Q: An asparagine on one of the target's helices lies near a strand that a binder can pair with. Which proteins meet there?

A: The target is a Bet v I/Major latex protein domain-containing protein from rosids, and its partner is a 67-residue minibinder. Every structure and effect here is a prediction, with no measured binding behind it.

Q: The target sequence is: MSLFGKVEADVEIKAPAEKFHEIVSCRPHHISNVSPGVIQGCALHEGDWGNENSVINWDYVHDGKAKVAKEIIEAIDKENNSVTFKVIEGDLMEEYKNIKITIQATPKGEGSLVHWTIEYEKLHENIVEPNTLLQLALDLSKDLDAHLVQA

The starting binder is: MRARIRIEPNGNGTITITIDYDDGEAYVRLRATQRFSSARDLRRLRRQARRYVRYFRRLFLRRRRRQ

A model of the two together, with the target as the first chain:
Amino acid sequence: MSLFGKVEADVEIKAPAEKFHEIVSCRPHHISNVSPGVIQGCALHEGDWGNENSVINWDYVHDGKAKVAKEIIEAIDKENNSVTFKVIEGDLMEEYKNIKITIQATPKGEGSLVHWTIEYEKLHENIVEPNTLLQLALDLSKDLDAHLVQA
Amino acid sequence: MRARIRIEPNGNGTITITIDYDDGEAYVRLRATQRFSSARDLRRLRRQARRYVRYFRRLFLRRRRRQ
Repeated sequence: MSLFGKVEADVEIKAPAEKFHEIVSCRPHHISNVSPGVIQGCALHEGDWGNENSVINWDYVHDGKAKVAKEIIEAIDKENNSVTFKVIEGDLMEEYKNIKITIQATPKGEGSLVHWTIEYEKLHENIVEPNTLLQLALDLSKDLDAHLVQA
Repeated sequence: MRARIRIEPNGNGTITITIDYDDGEAYVRLRATQRFSSARDLRRLRRQARRYVRYFRRLFLRRRRRQ
């Protein structure tokens, strides 16, 4: 039985790819003002905003409950508007031994396509796939899009 | 409005589910690869896919009457 899995989603947004990438990679601490129903807080634990190997604490709402996660910024690729977060502590570690989230925004028409990838290793076979976490990501993408197009 | 579900075996004991939602204004594609070994697994995957379709409709319906 394989405990490893991957779920992916593409969502179309109107905002430019570079603007979407910049807020999720370089100023994620602004997100709680944009999508407070999803992200309640984002604080720097180690390093600097926008830097690889920095460690970020997230307060978020998942399945109607307040949750926390500590994530390291594993990679930032500004050329391809991609950022990868690795979860190292928090509520998700009760279900997943390893879990990484990659977000890539690509220009499409006058807007962008945002590609979300969640790669994970379940702690046990009875752990469900992270479907509701992916739903949270899609909700966040629409809120960020609405904010970014107001400029 | 269109939602499409595709279920494709990979030949290595896994199956890939692709769900496309495209209503002309909003577009989402979800792809998940999961182990497949029994009819129970297939029933579970089909239920999961249907839940995603309902979720996509709710996510975008708030902006439009009837989707």

How do they fit together?

A: The binder's third strand pairs with the target strand running from E8 to E12. The binder's helix lies against the target helix that carries the asparagine, N131, along with Q135, D139 and K142. Each mutant alters the binder and is compared with the current lead, initially this design.

Q: What happens with V28K and R35W together?

A: On the binder's pairing strand, V28 packs against target V11 and R35 only grazes target S2. The pair is predicted to weaken binding, so it is dropped. No reliable pose emerges. A charged lysine may suit the nonpolar V11 poorly, but the two effects cannot be separated.

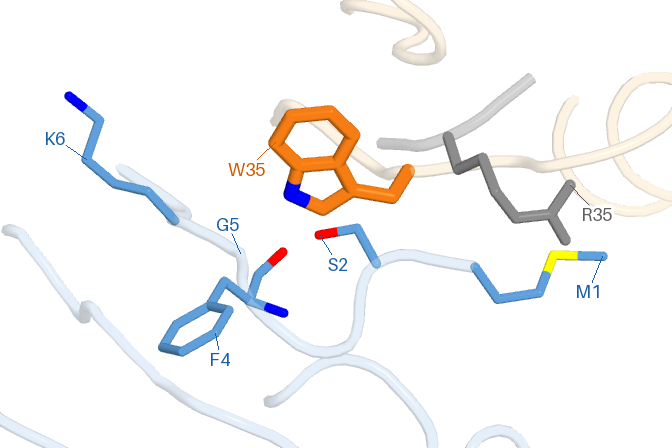
R35W, laid onto the earlier pose near target M1, S2 and K6, with the old side chain gray, the new one orange and target residues blue. Only one of the repeated predictions is pictured each time, with dashes for its possible hydrogen bonds; the text counts only contacts that most of the models share.

Q: What about L30I?

A: L30, midway along that strand, rests on target L134. The modelled interaction gets much stronger, and this mutant becomes the current lead. Isoleucine keeps L134 and adds target A9, while binder Y55 gains contacts with target D139. Branching close to the backbone suits strands, and here it probably fits the space between the target's strand and helix better.

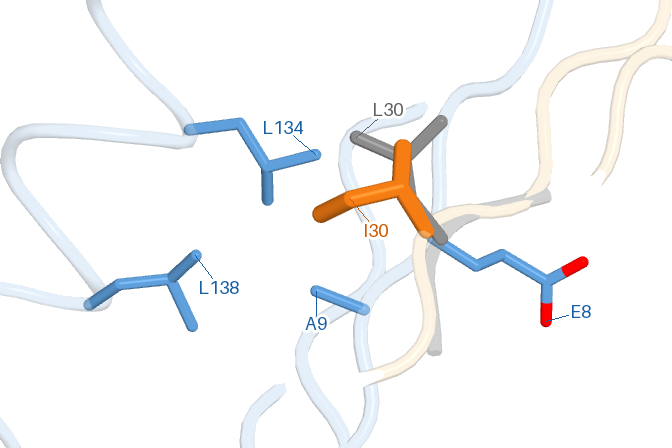
L30I with target A9, L134 and L138.

Q: And Y52L with F56L, on the binder's helix?

A: Y52 hydrogen-bonds to target N131 and packs on N131 and Q135, while F56 just brushes target L138. Predicted binding is about unchanged, and the current lead stays. L52 keeps the packing without the hydrogen bonds, and L56 remains marginal. Other contacts come and go, so gains may offset losses.

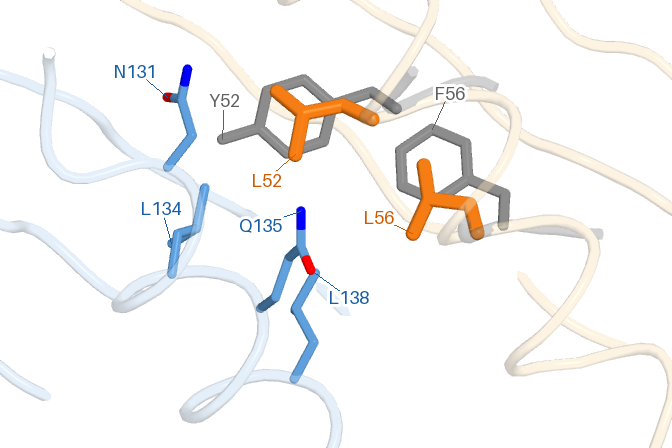
Y52L and F56L with target N131, Q135 and L138.

Q: How does Y55R fare?

A: Y55 lies across target Q135, L138 and D139, hydrogen-bonding to the Q135 backbone and to both backbone and side chain of D139. The calculation strongly disfavors the substitution, and it is discarded. The mutant has no dependable pose. Arginine could in principle pair with D139, but it probably cannot replace a rigid ring that combines packing with a well-placed hydroxyl.

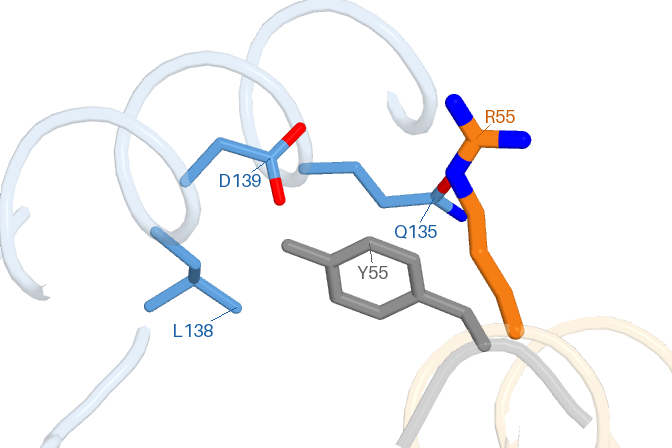
Y55R, laid onto the earlier pose, with target Q135, L138 and D139.

Q: What do Y52I and F60Q do together?

A: Y52 sits on target N131 and Q135, and F60 packs against target K142. This is a far poorer predicted binder and is not kept. Its placement is too uncertain to read contacts from. Isoleucine suits helices less than leucine does, and glutamine gives up a nonpolar ring, so either could be responsible.

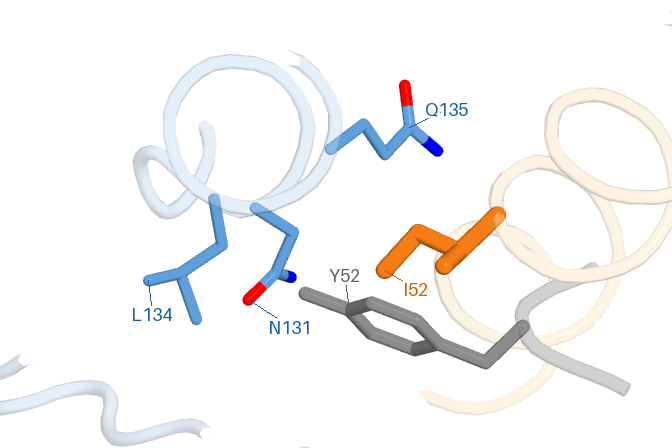
Y52I with target N131, L134 and Q135.

Q: How about Q34I with R44E?

A: Both binder residues meet E129 in a target loop, Q34 by packing and R44 through a salt bridge. The predicted effect is strongly negative, and the current lead stands. I34 still packs on E129, but E44 has no stable partner. Replacing a positive charge with a negative one beside a glutamate is a plausible cause, though this pair alone cannot establish it.

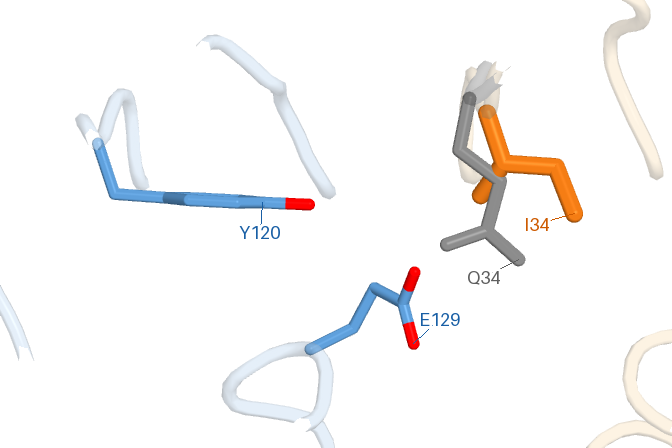
Q34I with target Y120 and E129.

Q: What does L59Y do?

A: In the current lead, helix residue L59 packs against target K142. The modelled interaction gets much weaker, so leucine stays. Tyrosine reaches target L138 as well as K142, but the pose shifts, and binder A32, Y52 and F60 each lose a contact. The ring may be too bulky for the gap between the helices.

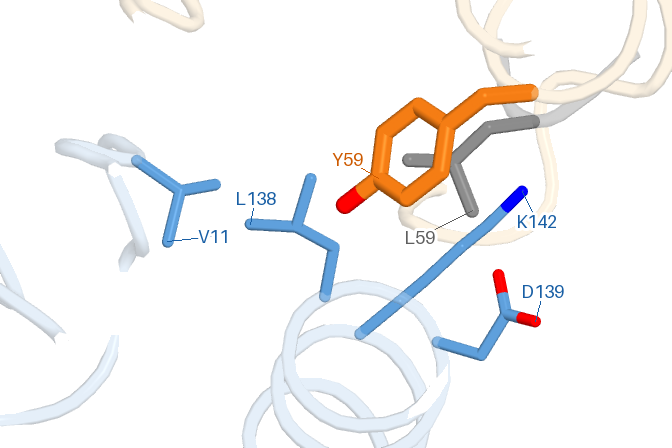
L59Y with target V11, L138, D139 and K142.

Q: Back on the strand, what about Y27N?

A: Y27 pairs backbone to backbone with target E12 and packs on E12 and L113. The calculation disfavors asparagine, which is set aside. It preserves both kinds of contact with E12 but loses L113, probably because it is too short and polar to cover that leucine.

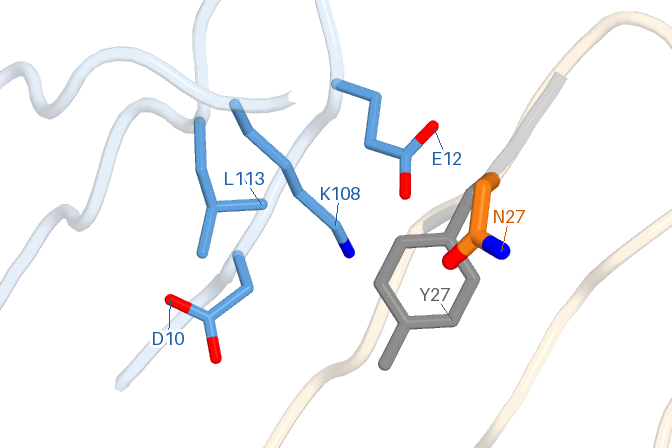
Y27N with target D10, E12 and L113.

Q: And Y27V?

A: It replaces the same ring lying over target E12 and L113. Valine is predicted to weaken binding greatly, so tyrosine remains. Again E12 is retained and L113 is lost, and a salt bridge from binder R63 to target D143 also disappears. Being nonpolar and suited to strands seems insufficient without the reach.

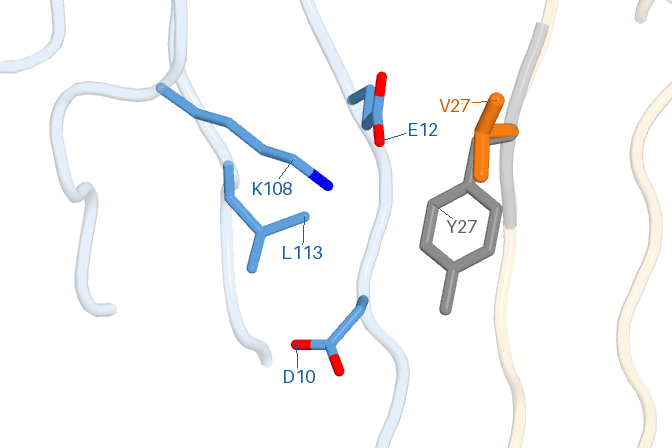
Y27V with target D10, E12 and L113.

Q: What does Q34I do alone?

A: Q34 packs on target E129, with the neighboring R44 salt bridge intact. The mutant is a better predicted binder and becomes the current lead. I34 also packs on E129, and binder L59 picks up target D139. Isoleucine may steady the strand while resting on the glutamate's carbon chain. This points to R44E as the harmful member of the earlier pair.

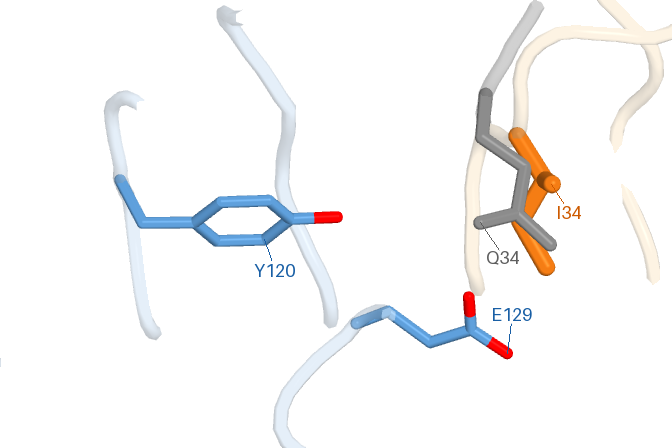
Q34I with target Y120 and E129.

Q: How does Y52H compare?

A: Y52 hydrogen-bonds to target N131 and packs on N131 and Q135. The predicted effect is strongly negative, and histidine is not adopted. It keeps the packing but hydrogen-bonds to Q135 instead, while binder Y27, I30 and Q48 lose packing contacts. Leucine was tolerated alongside F56L without any hydrogen bond, so the smaller, more polar ring may matter more than the lost bond to N131.

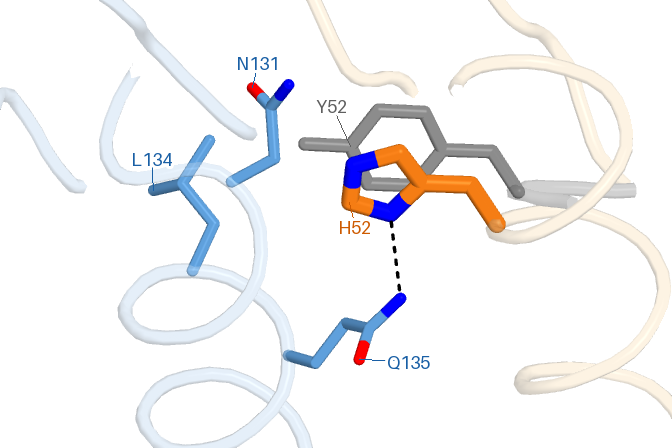
Y52H with target N131, L134 and Q135.

Q: What about S37R?

A: S37 sits in a binder loop with no lasting target contact. Predicted binding hardly moves, so the current lead keeps its serine. Arginine finds no steady partner either, which probably explains the indifference, although binder R66 gains a salt bridge to target D143.

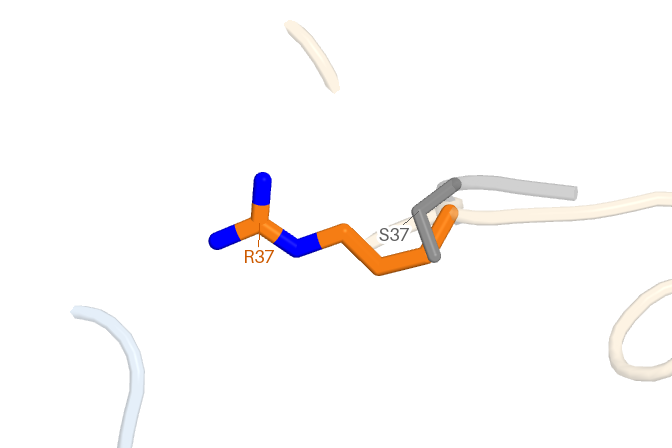
S37R, with no target residue near enough to draw.

Q: And F60M?

A: F60 packs against target K142. Methionine makes a poorer predicted binder and is left behind. It only skims K142, and new contacts from binder I30 and R62 do not make up the difference. A flat ring probably offers the lysine's long side chain a better surface than flexible methionine does.

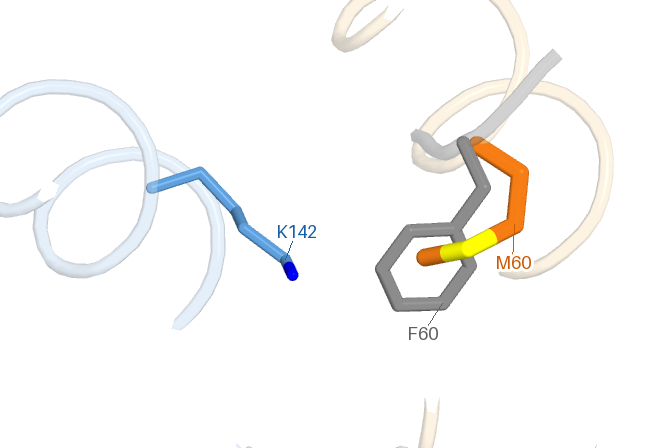
F60M with target K142.

Q: What happens when A32V is combined with S37R?

A: A32, on the pairing strand, touches target V7, while S37 has no steady contact. The calculation favors the pair, and both substitutions enter the current lead. V32 packs on V7 and also on target E129, which I34 no longer touches. R37 lies near target K122, a like charge. Since S37R alone was neutral, the gain probably comes from valine filling more space and suiting the strand.

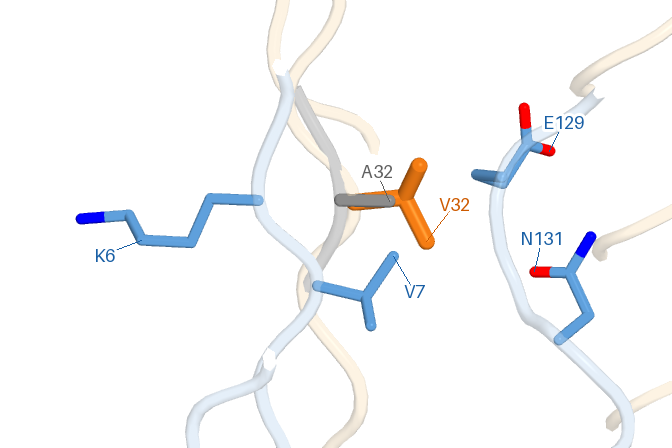
A32V with target V7, E129 and N131.

Q: How does Y27W fare?

A: Y27 still covers target E12 and L113. The modelled interaction stays about as strong, and tyrosine is retained. Tryptophan keeps those contacts and adds target D10. With the asparagine and valine results, this suggests that a large ring reaching L113 is useful, while further bulk adds little.

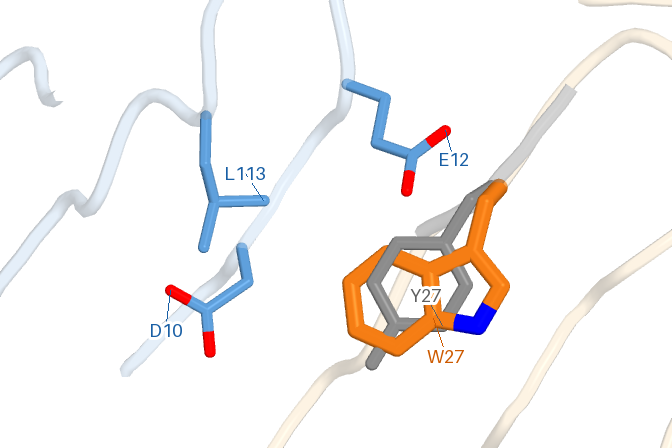
Y27W with target D10, E12 and L113.

Q: What does Y52H do in this current lead?

A: Y52 has the same hydrogen bond to target N131 and packing on N131 and Q135. Histidine is again strongly disfavored by the calculation and is dropped. It hydrogen-bonds to Q135, and this time binder Q48 also loses its hydrogen bond to N131. Two backgrounds now suggest that histidine unsettles the fit around that asparagine.

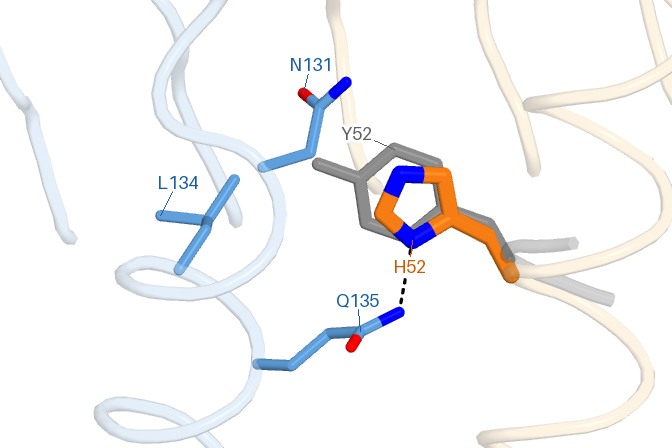
Y52H with target N131, L134 and Q135.

Q: What about Y21F?

A: Y21, on the binder's second strand, makes no consistent contact with the target. Removing its hydroxyl is predicted to weaken binding greatly, so Y21 stays. Phenylalanine makes no steady contact either, and packing shifts elsewhere, with binder Y27, V32 and Q48 losing contacts. The interface does not readily explain the size of the effect; the hydroxyl may support the binder's own fold.

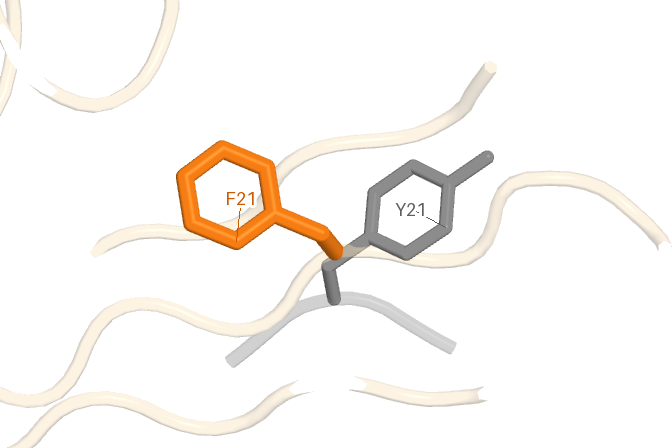
Y21F, with no target residue close enough to show.

Q: And A26L?

A: A26 lies in the binder loop just before the pairing strand, without a steady target contact. The predicted effect is negative, and alanine is kept. Leucine reaches target K142, but binder Y27 loses L113, V32 loses E129 and Y55 loses its bond to the D139 backbone. The added bulk may nudge better contacts out of place.

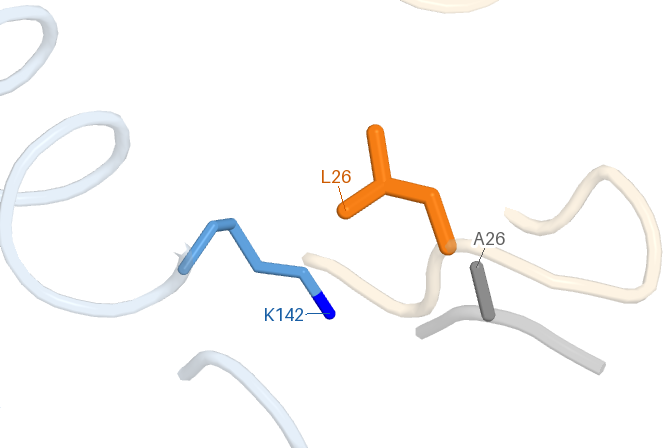
A26L with target K142.

Q: Which design comes out best overall?

A: The one carrying L30I, A32V, Q34I and S37R, a far better predicted binder than the start, with a confidently modelled interface.

Its sequence is: MRARIRIEPNGNGTITITIDYDDGEAYVRIRVTIRFRSARDLRRLRRQARRYVRYFRRLFLRRRRRQ

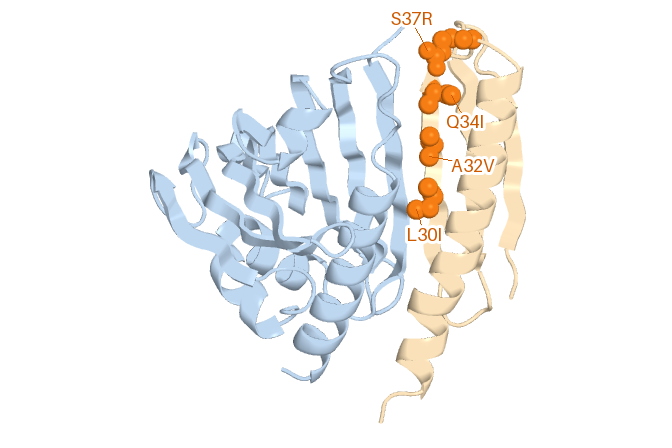
The final complex, with the target pale blue, the binder pale orange and the side chains that differ from the start as orange spheres.

Q: What does this target want from a binder?

A: The predictions favor a strand whose backbone pairs with target K6, E8, D10 and E12. Along it, they favor branched nonpolar side chains at binder positions 30, 32 and 34, with I30 against target A9 and L134 and V32 against V7 and E129. Position 27 does best with a large aromatic ring reaching target L113. The best design also keeps V28 on target V11 and R31 paired with target E8 and D10.

On the binder's helix, the predictions favor R44 opposite target E129, Y55 across Q135, L138 and D139, and L59 and F60 toward K142. Q48 and Y52 hold target N131, though leucine at 52 was tolerated in one combination.

They disfavor short side chains at binder position 27, a negative charge at 44, histidine at 52, arginine at 55, methionine at 60, added bulk at 26 or 59, and removal of the Y21 hydroxyl. A new contact is no guarantee of better predicted binding when it costs existing ones.